Student: This site on a nuclease from Eubacteriales has a phenylalanine in a loop, among charged neighbours. The binder is an antibody Fv.

Target: MEIKDNYTRRAIVVNVVDGDTVDVDIDLGYYMIARHRVRLLRVNSPEKFGETRQAGFAAKEFTTNELLGKEVFLVSKKTDSFKRWLGEIYYNKDGELRNISDELLKSGNAIEYMV

Starting design: VH: QVQLQESGPGLVKPSETLSLTCTVSGGSISIYKILWGWIRQPPGKGLEWIGSIYNLQLIKYNPSLKSRVTISVDTSKNQFSLKMNSMTAADTAVYYCARDEEREDDDDDINEDMDFKYWGQGTLVTVSS VL: QSALTQPPSVSGAPGQRVAISCTGSSANIGGGFGVHWYQQLPRTAPKLLIYGNRKRPSGVPDRFSGSQSGTSASLVITGLQPEDEADYFCQSWDVRSDSIVFGTGTKVTVL

Computed backbone of the complex, before any changes:
């Protein structure tokens, strides 16, 4: 028998920084909750400043409407800095399991990006 | 008010190991989600990051120095330390310890803050035979 | 270990405006990480002047301002004062090297 850690944790989205970045409260088990910033894998949303400002706020609003305050599943295996994790976020909507990165791409609120 | 003070030898022979200690006062080294770092500056030159420890758990080093650098923490003494092996003349520099500031991160365009708000006075380390 | 590129020196008369560029890449400044600026007076430790691209810590005069666009950042000093004569360094995170990188440094001379 092989025991595998799939790096999946329950979390609650507590803040949306921009279209591809959120803050979550992660249930670590053992009565521990940790708040961390997560950069979504596979997507890059427009910047909220400069020429892309309007598209950037639209992407943020999209992610906010989909995730803010919801219980989600975070899959994260590594960071890209001291304080930012890279991850996939899955959530239920209308009885279907969705991935926010996929939804951002489908809606045109992000482009494909290899982190 | 948090204060940092470097201590250690001012003179190190080539090939020897440098050991520096940063003593923290006016606050605890065990404070949650704080980045502690070591930075050096050769005389008359720029700043070079050596390495940092985040939340007393996650350590990262400058790739060019990684093979000979170790950062450690002694919570009972409220200190963190730098050890650097195989010193050469090119390692002559002022060595600083530094700490970030815990900030409420409400800036939607900045995904993280890794600035150094608090710095020690610095200690000159000369590598000479 | 990449460095961010800054001009070696800039100068201005009192009251004038000077700007210091900090040029990086998509792996650092262009990657959405904050750009921080430090002022270093002679024989002293660096002092945080700007963090997160444009924010000023308490006590820093509003004649110092920062900005970021694309892979570059800029520090602007308006109303230049004699006490602004110092070295200035930018800083960012670099995801390719997994490290903190500093700029090459700019000496500001007040004429």
């Amino acid at each position: 028998m092989e025991i595998k850690d799939n790096y999946t944790r329950r979390a609650i989205v507590v803040n949306v920084v921009d279209g591809d970045t959120v803050d979550v409260d992660i249930d670590l088990g053992y009565y521990m909750i940790a708040r961390h910033r997560v950069r979504l894998l596979r997507v890059n949303s427009p910047e909220k400043f400069g020429e892309t400002r309007q598209a950037g706020f639209a992407a943020k609003e999209f992610t906010t409407n989909e995730l803010l305050g919801k219980e989600v599943f975070l899959v994260s295996k590594k960071t890209d800095s001291f304080k930012r994790w890279l991850g996939e976020i899955y959530y239920n909507k209308d009885g279907e399991l969705r991935n926010i990165s996929d939804e951002l791409l489908k809606s045109g609120n992000a482009i494909e990006y290899m982190v | 008010q948090v204060q940092l003070q470097e201590s250690g030898p001012g003179l190190v022979k080539p090939s020897e190991t440098l050991s520096l200690t940063c003593t923290v006062s006016g606050g605890s080294i065990s404070i949650y989600k704080i980045l502690w770092g070591w930075i050096r500056q050769p005389p008359g030159k720029g700043l070079e990051w050596i390495g940092s420890i985040y939340n007393l758990q996650l350590i990262k080093y400058n790739p060019s120095l990684k093979s000979r650098v170790t950062i450690s923490v002694d919570t009972s003494k409220n200190q963190f330390s730098l050890k650097m092996n195989s010193m050469t003349a090119a390692d002559t520099a002022v060595y600083y310890c530094a700490r970030d500031e815990e900030r409420e991160d409400d800036d939607d365009d900045i995904n993280e803050d890794m600035d150094f708000k608090y710095w020690g006075q610095g200690t000159l380390v000369t590598v000479s035979s | 270990q990449s460095a961010l590129t800054q001009p070696p020196s800039v100068s201005g008369a009192p009251g004038q405006r000077v700007a210091i560029s900090c040029t990086g890449s998509s792996a650092n400044i262009g990657g959405g990480f904050g750009v921080h600026w430090y002022q270093q007076l002679p024989r002293t430790a660096p002092k945080l002047l700007i963090y997160g691209n444009r924010k000023r810590p308490s006590g820093v005069p509003d004649r110092f301002s920062g900005s970021q666009s694309g892979t570059s950042a800029s520090l602007v000093i308006t109303g230049l004062q004699p006490e602004d004569e110092a070295d200035y360094f930018c800083q960012s995170w670099d995801v390719r090297s997994d490290s903190i990188v500093f700029g090459t440094g700019t000496k500001v001379t007040v004429l």

What surrounds that phenylalanine?

Tutor: It is Phe82, enclosed by H:Leu35, H:Trp49, H:Ser52, H:Tyr54, H:Leu58, H:Lys60, H:Met114 and L:Trp93. H: and L: mark the heavy and light chains, each numbered sequentially; unprefixed residues are the target's. All structures and binding outcomes here are computed, not measured.

Student: What is expected from glycine in place of H:Asp108 and lysine in place of H:Met114, both in CDR-H3?

Tutor: Binding is likely far weaker, with no reliable pose. H:Asp108 only grazes the target, but H:Met114 rests against Ser81, Phe82 and Lys83, where a lysine might meet repulsion.

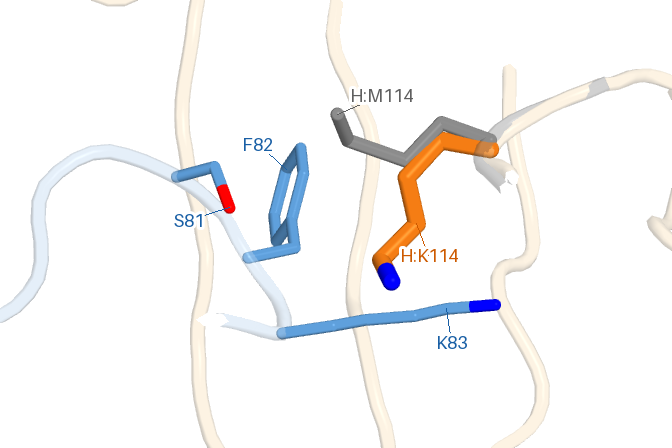
Lysine replacing H:Met114 on the earlier pose, near Ser81, Phe82 and Lys83, with old side chains gray, new ones orange and target residues blue. Each close-up shows one of several predicted models, with close polar atoms joined by dashes; the description keeps to bonds found in a majority of the models.

Student: Weaker or stronger with leucine in place of H:Asp109 and arginine in place of H:Asp113?

Tutor: Much weaker, by prediction, and the pose is again uncertain. H:Asp109 pairs with Lys48 and touches Phe49, while H:Asp113's backbone bonds to Lys83. Removing acids and adding arginine probably suits these lysines poorly.

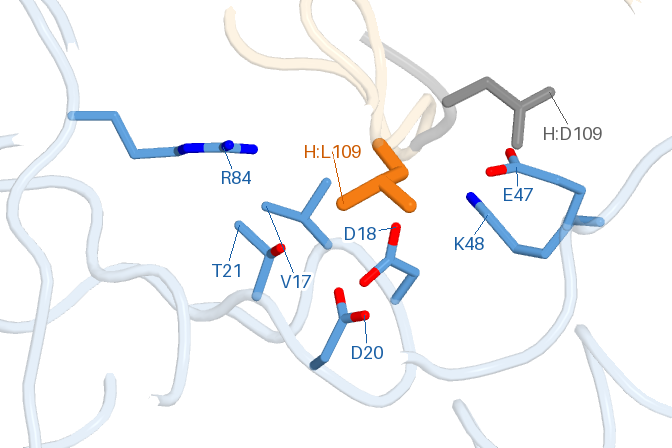
Leucine replacing H:Asp109, with Val17, Asp18, Glu47 and Lys48.

Student: Would glutamate in place of H:Asp105 and aspartate in place of H:Glu112 impair recognition?

Tutor: No, predicted recognition stays steady, so neither is kept. Their salt bridges to Arg37 and Arg84, respectively, disappear, suggesting both are dispensable. The shorter H:Asp112 still hydrogen-bonds to Ser81.

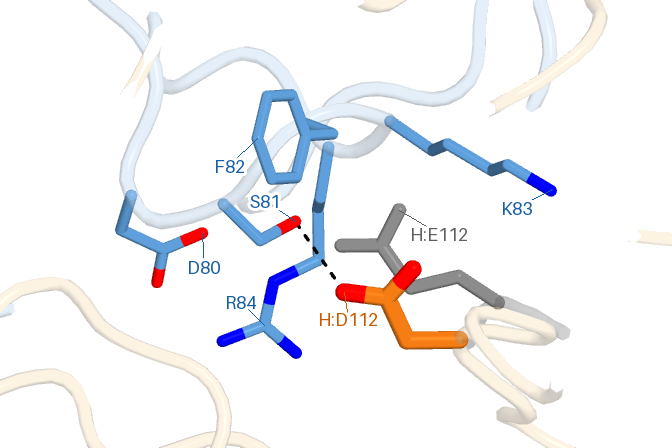
Aspartate replacing H:Glu112, beside Asp80 through Arg84.

Student: What is your verdict on arginine in place of H:Asp109 and serine in place of H:Asn111?

Tutor: Favourable; predicted binding goes up, and both carry forward. Yet H:Arg109 gives up the Lys48 salt bridge, and H:Ser111 loses the asparagine's bonds to Thr21 and Arg37. The contacts don't explain the gain.

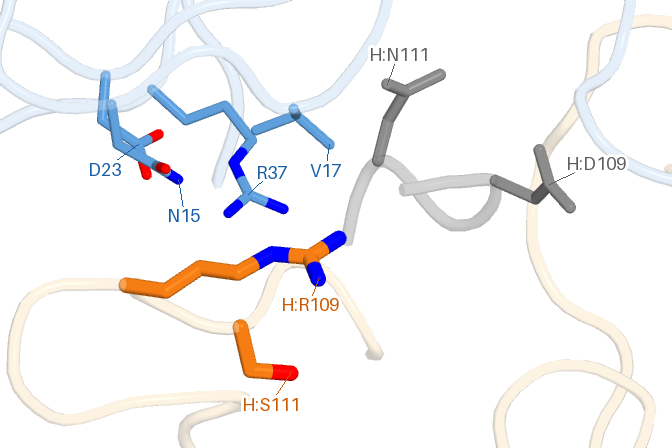
Arginine at H:109 and serine at H:111, overlaid with the old binder, near Val17, Asp23 and Arg37.

Student: True or false: binding loosens with serine in place of H:Leu35, valine in place of H:Lys60, glutamine in place of H:Asp108 and glutamate in place of L:Phe33.

Tutor: True, the prediction falls far below the best design so far, without a dependable pose. Shrinking H:Leu35 and H:Lys60 may open the Phe82 pocket, and glutamate in CDR-L1 would face acidic Asp80. H:Asp108 only brushes Asp23.

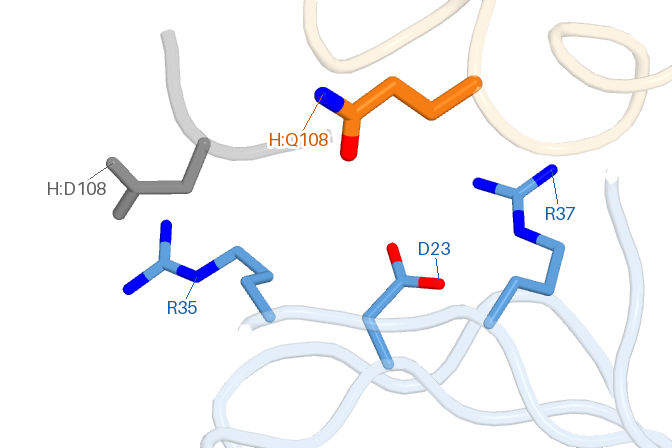
Glutamine replacing H:Asp108 on the earlier pose, near Asp23, Arg35 and Arg37.

Student: Which way does binding move with glycine in place of H:Leu35 and phenylalanine in place of L:Gly31?

Tutor: Sharply downward, as modelled. L:Phe31 newly reaches Tyr113 and Val115, but glycine in CDR-H1 leaves no side chain for Phe82. Losing that hydrophobic wall may outweigh the additions.

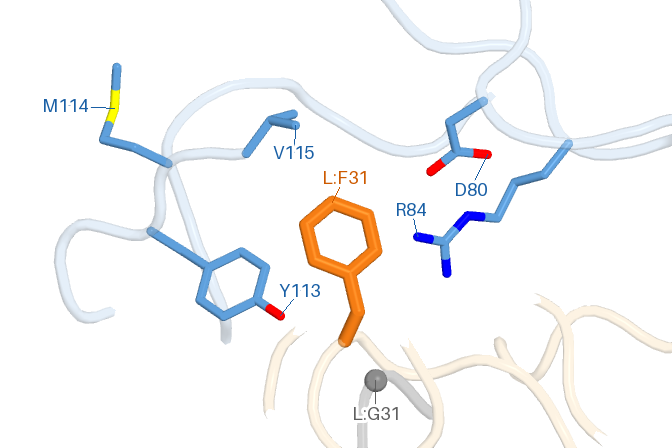
Phenylalanine replacing L:Gly31, near Tyr113 and Val115.

Student: What is expected from aspartate in place of both H:Glu104 and H:Arg109, tyrosine in place of L:Phe33 and methionine in place of L:Ile100?

Tutor: Binding likely improves, and all are kept. The pose shifts: H:Asp109 meets Phe49 again, L:Tyr33 adds a hydrogen bond to Asp80, plausibly through its hydroxyl, and the CDR-L1 backbone bonds to Asn44 and Tyr113. H:104 and L:100 make no lasting contact either way. No single substitution can claim the credit.

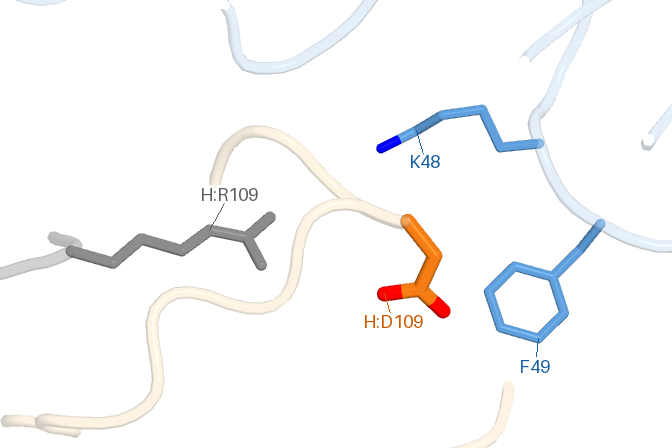
Aspartate replacing H:Arg109, overlaid with the old binder, near Lys48 and Phe49.

Student: Weaker or stronger with asparagine in place of H:Asp113 and threonine in place of L:Gly31?

Tutor: Far weaker, in the model. H:Asn113 keeps the backbone bond to Lys83 but lacks the charge. Threonine loses L:Gly31's backbone bond to Arg39, and the loop's bond to Tyr113 goes too, perhaps because glycine allows a closer approach.

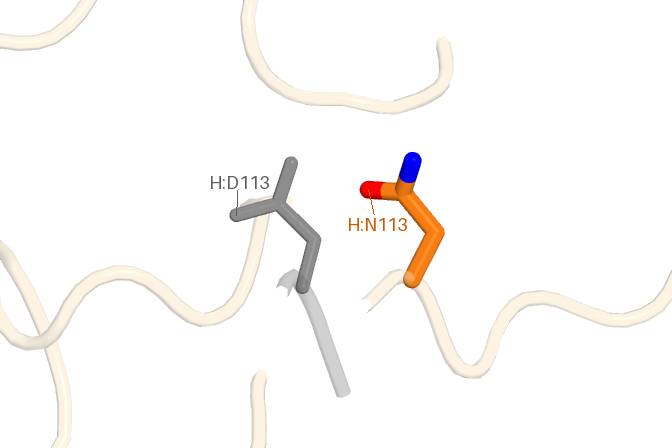
Asparagine replacing H:Asp113, with no target residue close enough to draw.

Student: Would phenylalanine in place of H:Tyr54 and tyrosine in place of L:Trp93 impair recognition?

Tutor: Yes, severely, by prediction. H:Phe54 in CDR-H2 still lies against Phe82 and Lys83. L:Tyr93 in CDR-L3 keeps the bond to Asp80's backbone but loses Phe82 as the pose shifts, so tryptophan's larger ring may matter.

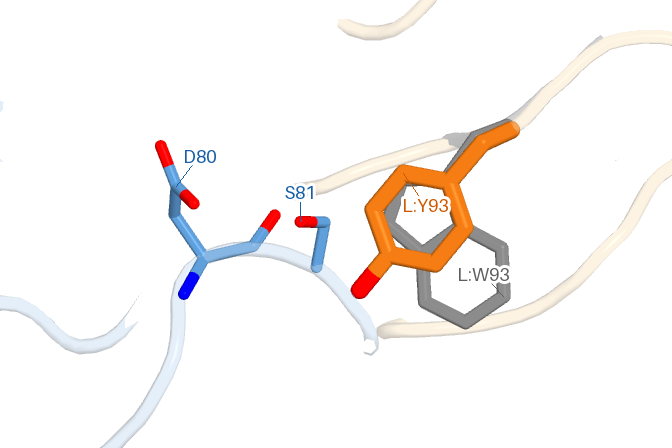
Tyrosine replacing L:Trp93, overlaid with the old binder, near Asp80 and Ser81.

Student: Your verdict on phenylalanine in place of H:Lys60 and glycine in place of H:Glu101?

Tutor: Very unfavourable; computed binding drops and no trustworthy pose emerges. H:Lys60 in CDR-H2 lines the Phe82 pocket and hydrogen-bonds to Thr79, which phenylalanine's ring cannot do. H:Glu101 has no stable target contact, though glycine could loosen CDR-H3.

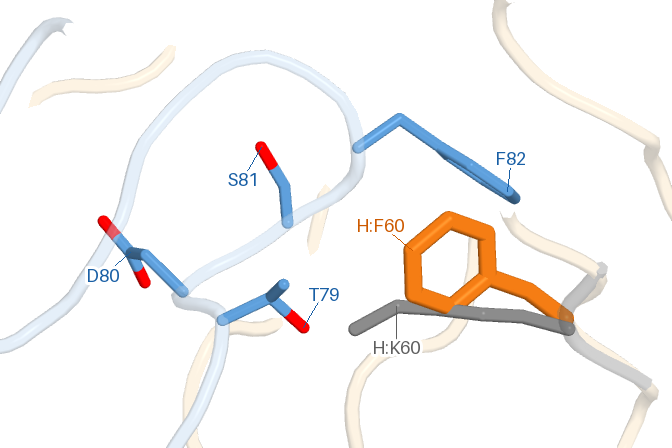
Phenylalanine replacing H:Lys60 on the earlier pose, beside Thr79 through Phe82.

Student: True or false: valine in place of H:Asp100 and leucine in place of H:Asp109 loosen binding.

Tutor: True, it is predicted to be much looser. Valine forfeits H:Asp100's salt bridge with Lys83, a plausible cost, while leucine trades Phe49 for Arg37.

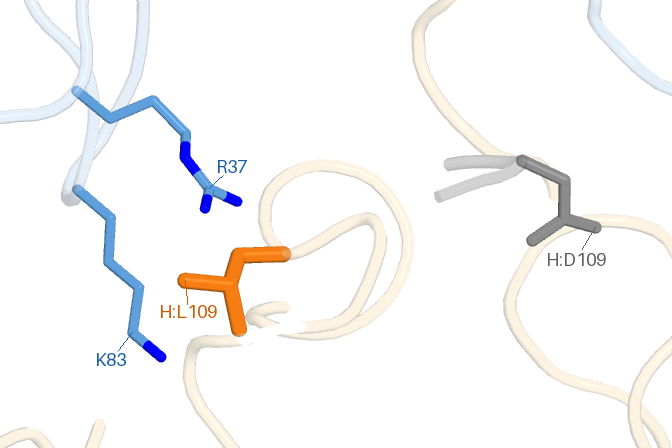
Leucine replacing H:Asp109, overlaid with the old binder, near Arg37 and Lys83.

Student: Which direction for alanine in place of H:Asp106 and serine in place of H:Asp113?

Tutor: Steeply downward, in the prediction. Neither residue at H:106 holds the target, and H:Ser113 retains the backbone bond to Lys83. Bonds elsewhere to Thr79, Asn44 and Tyr113 vanish, so the acids may help position the binder indirectly.

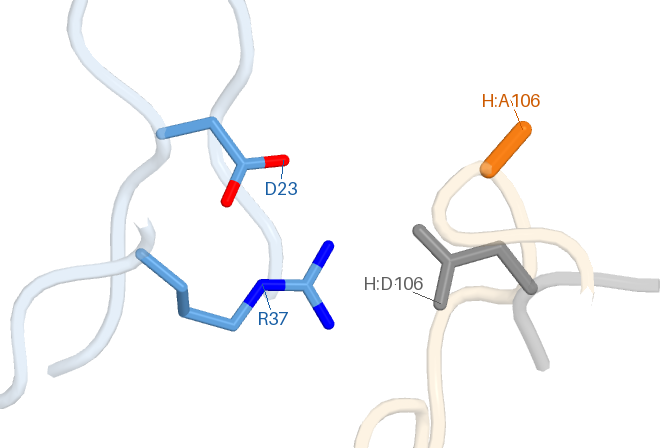
Alanine replacing H:Asp106, near Asp23 and Arg37.

Student: What is expected from alanine in place of H:Asp109 and glycine in place of L:Tyr33?

Tutor: Binding is likely impaired. Alanine leaves Phe49, and glycine gives up both the packing and the hydrogen bond with Asp80. In the shifted pose, CDR-L1 also releases Asn44 and Tyr113, and H:Ile110's new contacts apparently don't compensate.

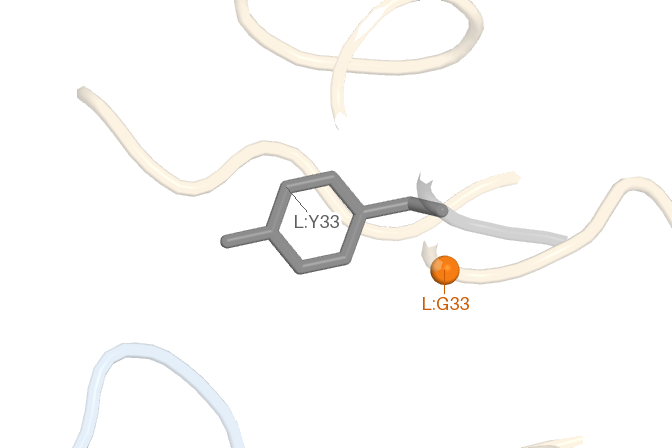
Glycine replacing L:Tyr33, overlaid with the old binder, with no target residue close enough to draw.

Student: Weaker or stronger with aspartate in place of both H:Glu112 and H:Met114?

Tutor: Stronger, as modelled, and both are kept. H:Asp112 holds Ser81 but drops the Arg84 salt bridge, while H:Asp114 only skims Phe82 and Lys83, where methionine sat snugly. Extra negative charge near Lys83 may help, but the contacts alone don't explain it.

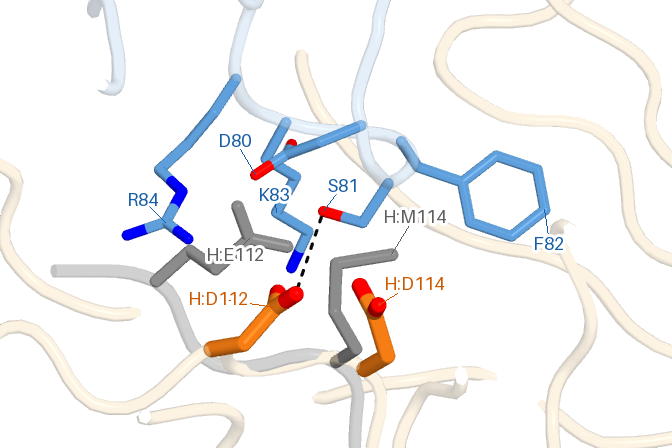
Aspartates replacing H:Glu112 and H:Met114, beside Asp80 through Arg84.

Student: Would leucine in place of H:Ile110 and asparagine in place of H:Asp114 impair recognition?

Tutor: Yes, predicted recognition suffers greatly. Leucine leaves the isoleucine's seat on Val17, Asp18 and Thr21 for Arg84. Asparagine gains a bond to Ser81 but removes a charge. Either shape or charge could be responsible.

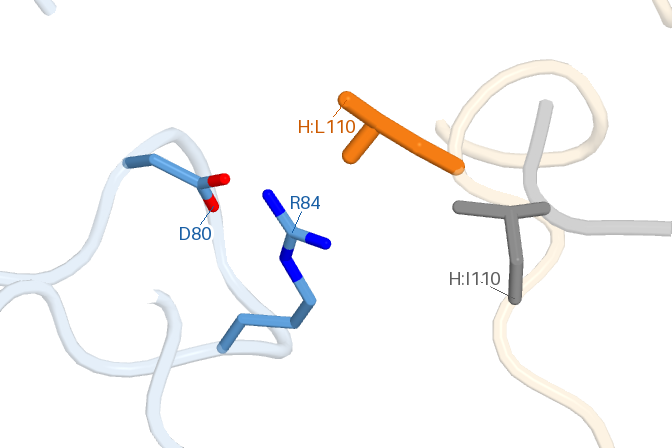
Leucine replacing H:Ile110, overlaid with the old binder, near Asp80 and Arg84.

Student: Your verdict on asparagine in place of H:Tyr54 and histidine in place of L:Gly31?

Tutor: Strongly unfavourable; expected binding goes down. Asparagine scarcely reaches Phe82, whereas tyrosine's ring covers both it and Lys83. Histidine touches Asn44 and Tyr113 but loses the backbone bond to Arg39.

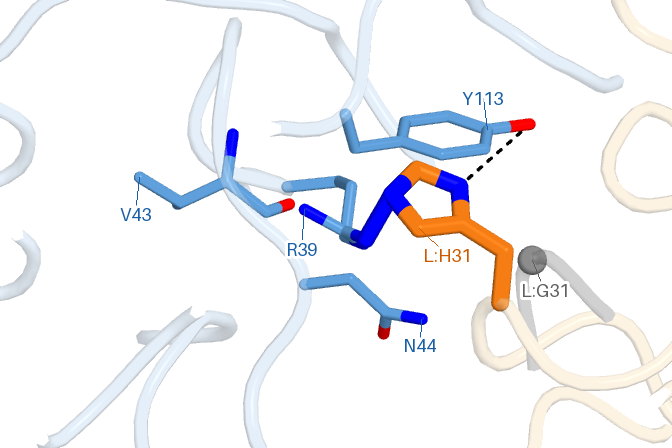
Histidine replacing L:Gly31, near Arg39, Val43, Asn44 and Tyr113.

Student: Which design comes out best overall?

Tutor: The variant with H:Asp112 and H:Asp114, which also carries H:Asp104, H:Ser111, L:Tyr33 and L:Met100, with H:Asp109 restored. Its predicted binding is far better than the starting design's, and its interface is confidently modelled.

Final design: VH: QVQLQESGPGLVKPSETLSLTCTVSGGSISIYKILWGWIRQPPGKGLEWIGSIYNLQLIKYNPSLKSRVTISVDTSKNQFSLKMNSMTAADTAVYYCARDEERDDDDDDISDDDDFKYWGQGTLVTVSS VL: QSALTQPPSVSGAPGQRVAISCTGSSANIGGGYGVHWYQQLPRTAPKLLIYGNRKRPSGVPDRFSGSQSGTSASLVITGLQPEDEADYFCQSWDVRSDSMVFGTGTKVTVL

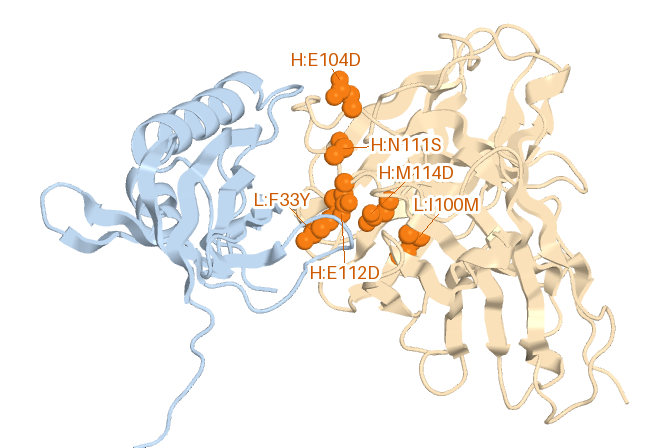
The final complex, with the target pale blue, the binder pale orange and side chains that differ from the start as orange spheres.

Student: So what does this target want from a binder?

Tutor: The predictions favour enclosing Phe82 with aliphatic and aromatic side chains, notably H:Leu35, H:Tyr54 and L:Trp93, with H:Lys60 also bonding to Thr79. Around Ser81 and Lys83 they favour short acids: H:Asp100 for the salt bridge, plus H:Asp112, H:Asp113 and H:Asp114. L:Tyr33 offers Asp80 a ring and a hydrogen bond, H:Ile110 fits against Val17 and Thr21, and glycines keep the CDR-L1 backbone close to Arg39 and Asn44. H:Asp109 meets Phe49, though arginine also appears there in an improved variant.

Since substitutions always come in groups, these preferences are inferences. The predictions argue against shrinking the Phe82 pocket's aromatic and leucine walls, putting neutral or positive residues in place of the acids near Lys83, and adding a side chain at L:Gly31.